Student: What surface of the target does this binder cover?

Tutor: The target is a glutathione transferase from Diversisporales. The binder, a helical miniprotein of 71 residues, lies across helices and loops where aromatic and aliphatic side chains mix with charged ones. All structures and outcomes here are computed, and none is measured.

Student: The target sequence is: MTIKLIGFHAAVPTLRVITTLNELGVPFEFSPIKDREDFKSNKFFVDKNPFGKVPILIDDGYIIYESRAISRYLVTKYQGKYNDNILIPDDIQKVATIDQHISIEGFYYDTPISTIIFQEIYRKKIDGTGPDPEVIKNEREKLAKTLNSYEKILEGQKYLTGNDVTLADILHYPATVYIISKGYGDLWESRPNVKRWVEDLSKREVLKEIKNRLVT

The starting binder is: DEGEEILNDLFEAFLIFRGTKSQVRSAVENARRNYQKAKAAGRSDMTPEEFEKELSEIGEYFLSVAPDDPQ

Computed backbone of the complex, before any changes:
């Protein structure tokens, strides 16, 4: 049975799931939503999410939404089955540390990035206005403070939980490369450890596709 | 066709980003005004009836799943 992924073709949450699938080597069928007609064709599945959002993953009749929950489901079920990558080791303290960093990603890292992306790209689409410079300034400051903390976390280690890559690291990748491509790369370049962290993630063969999908 | 672009942009934005009911209503009204400008300038072949039908479908859907405004 082939896993099916429904998502907007160049959106960060969809790419978060694709990043996880690629790291696990899991074969999947991607059904991109590019316009309203694609949405209508997938409406039965999208309506299973009460928030009306994508991505949606279908695995042999099981339907799940929320990109981070989807990614945990995929790791739990499929790690070690298609390749040797283990993204969540079988150790209660390591699992807890990974969960700690996933929570940090959602609250401290993704929030300012997502707000900047909304201002730079989507605000015009919704209300016809450009970015609010005060919002951009404030969110850059929040992101800079978060990256100062990441700089300390990454001191003396390659990844967020040690020297092995985990789900905590890879969940950051799509938002990171997207916001860098929008001219915010100075925030990473000025911090040697977070710069190295992104470079090391970018060297992973299976993640090269994620950068390419963001070109559009 | 600028009318189609307006509809697809609105759709993409609310499919990806969570907007409140007030934000959805405001965006729908903004899309209507932008279509009127594009139509008057000859930049859309959509009839007003076609545009309004599609716009109403987008608005109804995203209002049905949007959270209430805070407060």

Tutor: We compare each variant with the template, meaning the best design so far, which is initially that starting binder.

Student: Is L7->M harmful or helpful?

Tutor: Neither, according to the prediction. In the binder's first helix, methionine rests against target R36 just as leucine does. Elsewhere, binder Y61 gains a hydrogen bond to target D47, while losses include the one from binder N8 to target R36. The template keeps L7.

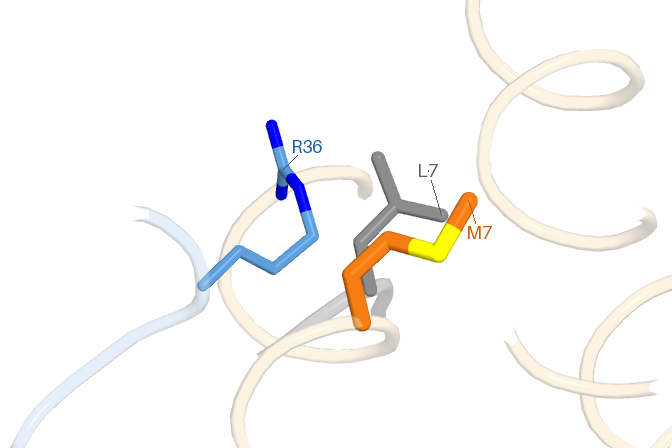
L7->M beside target R36, with the old side chain gray, the new one orange and target residues blue. In every panel, a dashed line is a polar contact in that particular model; the discussion ignores those that don't recur across predictions.

Student: Good or bad for binding: E57->D?

Tutor: Neither good nor bad, as modelled. Binder E57, in the third helix, only grazes target K40, and the shorter aspartate has no lasting contact. There seems little to lose, and E57 stays.

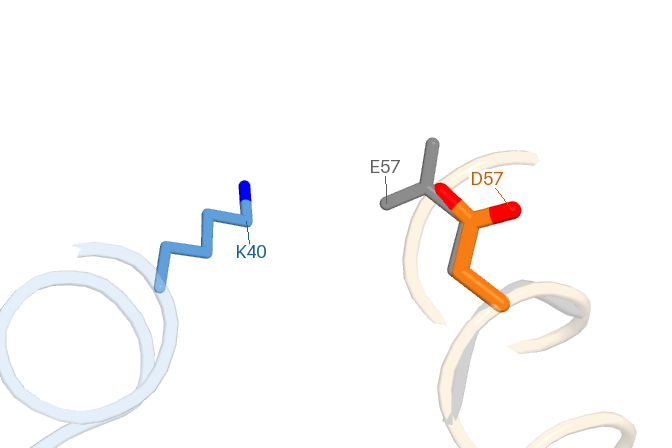
E57->D with target K40.

Student: If the E12->L variant were made, would it lose grip on the target?

Tutor: No, its predicted grip stays about the same. Binder E12, in the first helix, lies against target F8 and Y122 and hydrogen bonds to the latter. Leucine retains only F8. A nonpolar side chain beside that ring may make up for the lost bond, but the template is unchanged.

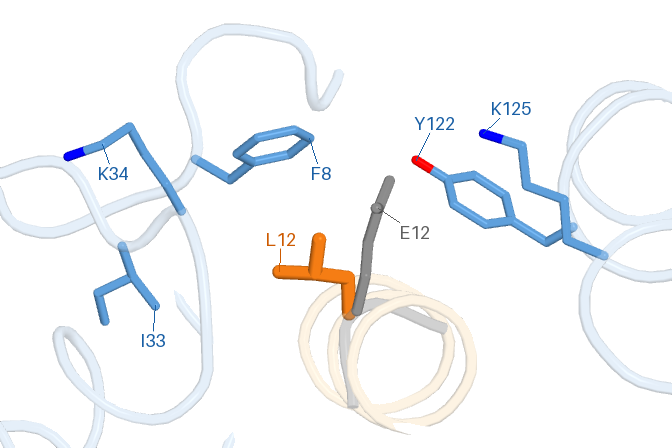
E12->L among target F8, K34 and Y122.

Student: How should E12->Y rank against the template?

Tutor: Below it in predicted binding. Tyrosine also keeps target F8 and gives up Y122, but it reaches target K34 and hydrogen bonds to its backbone. Since leucine leaves Y122 without an evident penalty, that loss alone is a poor explanation. The bulky ring may simply fit less well. E12 stays.

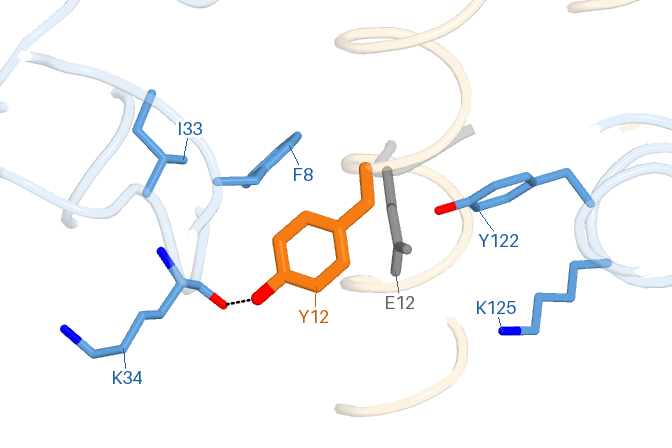
E12->Y among target F8, K34 and Y122.

Student: Suppose I introduce F11->L. What happens to binding?

Tutor: Predicted binding increases greatly. In the first helix, phenylalanine touches target I33, D35, R36 and F39, whereas leucine keeps just R36 and F39. Binder L15 now forms a backbone-to-backbone hydrogen bond with target V54, and binder Y61 bonds to target D47, although contacts with target I117 and I126 drop away. The smaller hydrophobic side chain probably lets the helix settle better. This variant becomes the template.

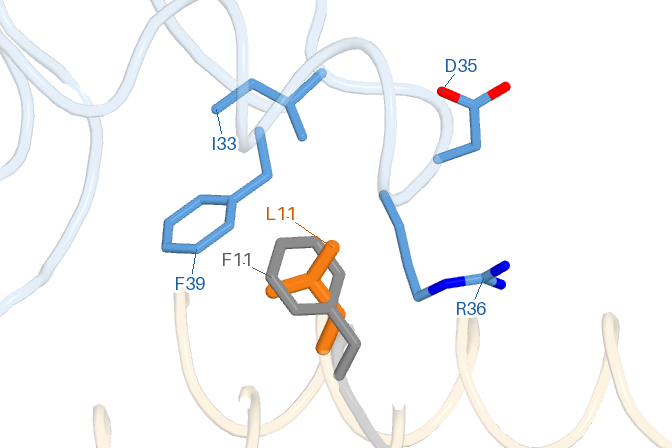
F11->L with target I33, D35, R36 and F39.

Student: Does G19->F harm or help?

Tutor: It is predicted to help. The glycine, in a binder loop, has no stable contact with the target, while phenylalanine meets target F118. Bringing the rings together plausibly buries more nonpolar surface. Although binder V65 loses touch with target G52, F19 is carried forward.

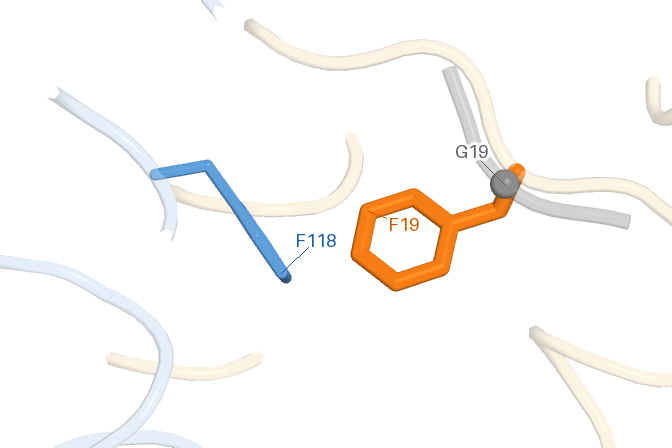
G19->F beside target F118.

Student: Is K53->E good or bad for binding?

Tutor: Neither, by the computation. This reverses a charge in the binder's third helix, but neither side chain steadily engages the target. Binder V65 regains target G52 without a clear benefit, so the template keeps its lysine.

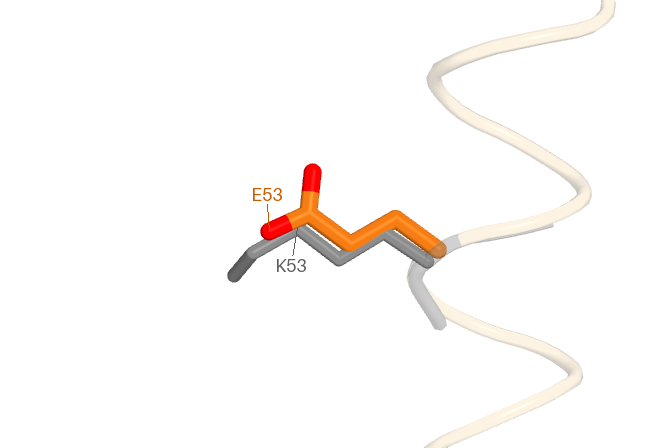
K53->E on the binder, with no target residue near enough to draw.

Student: Would D9->T loosen the binder's grip?

Tutor: No, its grip is expected to tighten. In the template's first helix, D9 contacts only target K125. Threonine keeps that contact and adds target Y122 and I126, perhaps because its methyl group suits those neighbours better than a carboxylate does. Binder N34 also gains hydrogen bonds to the backbone of target K125 and I126, and binder F17 reaches target S114. T9 joins the template.

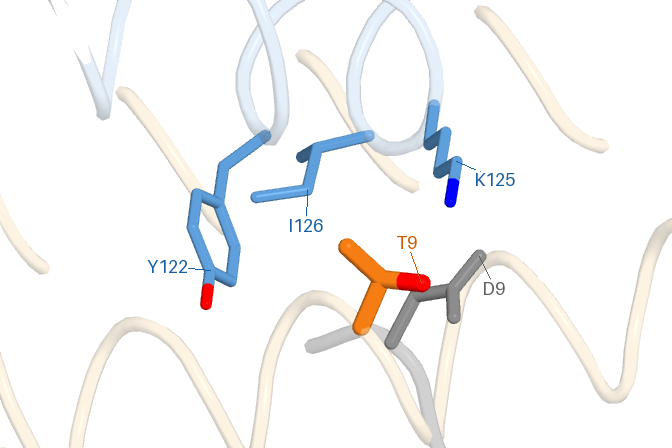
D9->T with target Y122, K125 and I126.

Student: Where does I16->Q rank against the template?

Tutor: Below it, as modelled. Binder I16, at the end of the first helix, nestles among target F8, A11, P13 and Y122. Glutamine keeps F8 and A11 and hydrogen bonds to Y122, but loses the close fit against P13 and Y122. Binder T9 also parts from target Y122 and I126. This largely nonpolar patch seems to prefer a hydrophobic side chain, and I16 stays.

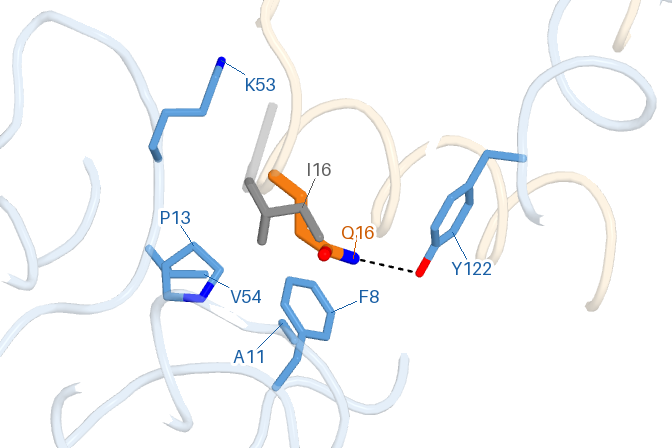
I16->Q among target F8, A11, P13 and Y122.

Student: What happens to binding if I introduce L10->Y?

Tutor: Computed binding decreases. Both side chains reach target I126 from the first helix, and tyrosine adds a hydrogen bond to its backbone. However, binder T9 loses target Y122, and binder F17 loses target S114. Making room for the ring may disturb these contacts more than the new bond repays. L10 stays.

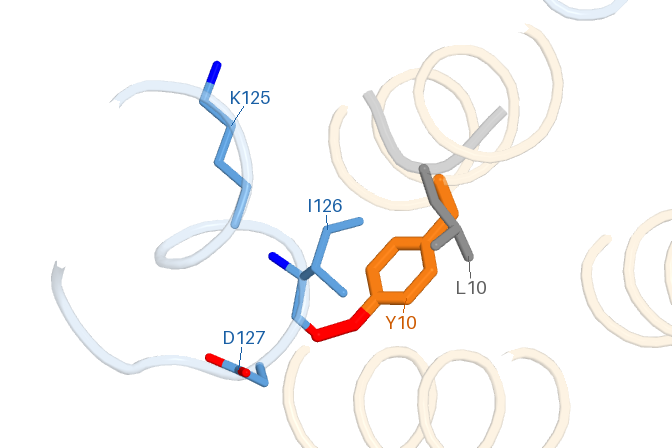
L10->Y with target K125, I126 and D127.

Student: Is N30->G together with K37->R harmful or helpful?

Tutor: Helpful, the prediction suggests. Both sit in the binder's second helix. N30 leans on target D127, whereas glycine only brushes target I126 and D127. Binder K37 has no persistent contact, but arginine hydrogen bonds to the backbone of target D127. That bond could contribute, though neither replacement is seen alone, so neither gets the credit. Both enter the template.

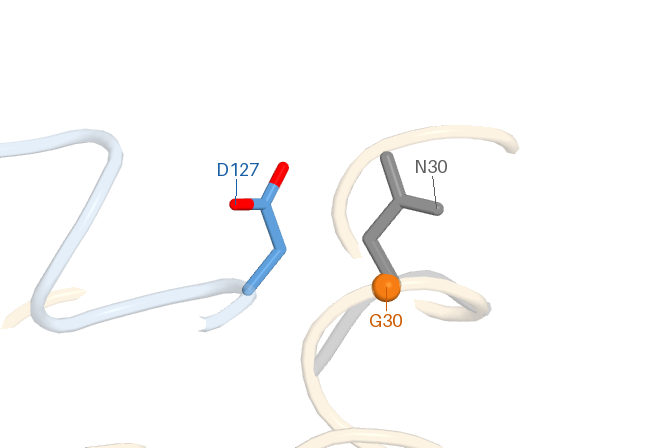
N30->G beside target D127.

Student: Good or bad: N8->D with L15->A?

Tutor: Neither, in predicted binding. Both are in the first helix. Aspartate turns a hydrogen bond with target R36 into a salt bridge. Alanine gives up leucine's side-chain contacts with target F39 and V54, while keeping target F8 and the backbone bond to V54. A gain may offset a loss, or both may matter little. Neither is kept.

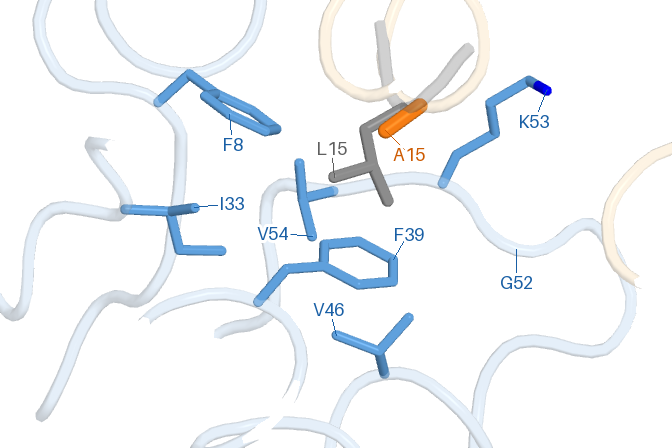
L15->A among target F8, F39 and V54.

Student: Would E57->D cost the present template any grip?

Tutor: No, the modelled grip is much the same. Again, shortening this third-helix side chain removes only a glancing contact with target K40. Binder F62 also separates from target F39, without apparent cost. E57 remains.

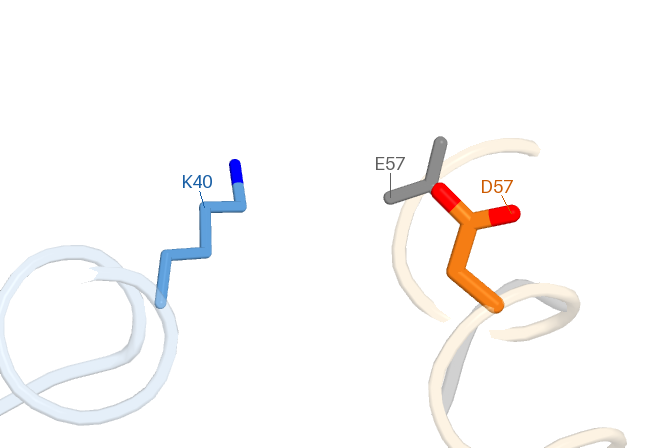
E57->D with target K40.

Student: How should a variant with A13->M and R37->K be ranked?

Tutor: Below the template, by prediction. In the first helix, A13 touches target F118, and methionine extends to target Y122 and I126 too. In the second, returning to lysine removes the hydrogen bond to the backbone of target D127. That loss, crowding by methionine, or both could be responsible. The template keeps A13 and R37.

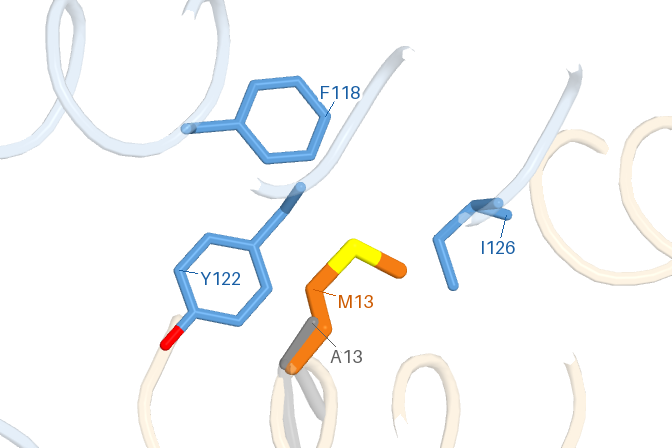
A13->M with target F118, Y122 and I126.

Student: Say I introduce L11->K and A31->I. What happens to binding?

Tutor: Predicted binding falls sharply. Lysine, in the first helix, leaves target R36, touches target F39 and F44, and hydrogen bonds to target N42 and the F39 backbone. Binder E4 and L7 also lose target R36, and binder N8 loses target D35. In the second helix, isoleucine sits against target I126, which alanine hardly reaches. A charge in leucine's hydrophobic seat may unsettle the first helix, but the effects of the replacements cannot be separated. Neither is kept.

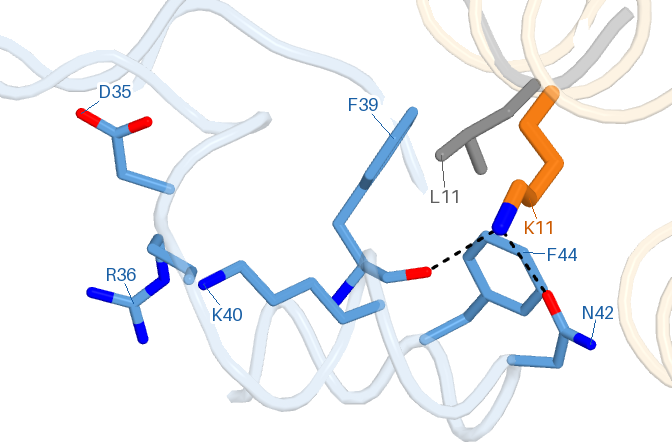
L11->K among target R36, F39, N42 and F44.

Student: Which design is best overall?

Tutor: The one carrying F11->L, G19->F, D9->T, N30->G and K37->R. Its predicted binding is far better than the starting binder's, and its interface is modelled with confidence.

Its sequence is: DEGEEILNTLLEAFLIFRFTKSQVRSAVEGARRNYQRAKAAGRSDMTPEEFEKELSEIGEYFLSVAPDDPQ

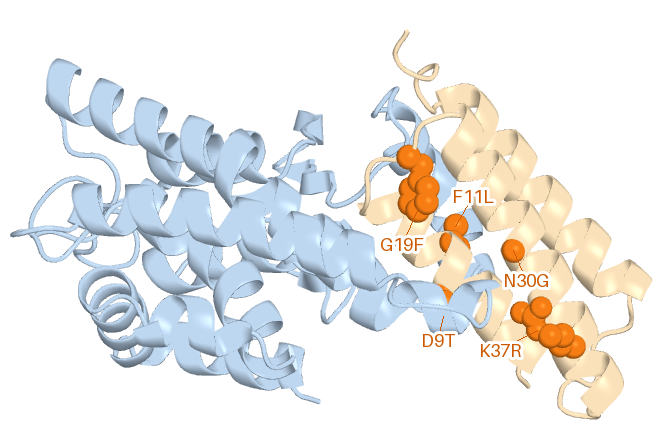
The whole final complex, with the target pale blue, the binder pale orange and side chains that differ from the start as orange spheres.

Student: So what does this target want from a binder?

Tutor: The predictions favor a first helix with moderately sized hydrophobic side chains: binder L11 against target R36 and F39, L10 against target I126, and I16 against target F8, A11, P13 and Y122. They also favor a small, uncharged threonine at binder position 9 and an aromatic ring at loop position 19, facing target F118.

Polar contacts surround these. Binder E4 and E54 form salt bridges with target R36, while binder N34 and R37 hydrogen bond to the target backbone from K125 to D127, with R37 favored in combination with binder G30. Binder positions 7, 53 and 57 tolerate the replacements tried.

The predictions argue against phenylalanine at binder position 11, tyrosine at 10 or 12, and glutamine at 16. They also disfavor M13 paired with K37 and, especially, K11 paired with I31. On this surface, an extra hydrogen bond seems worth little if the side chain making it fits poorly.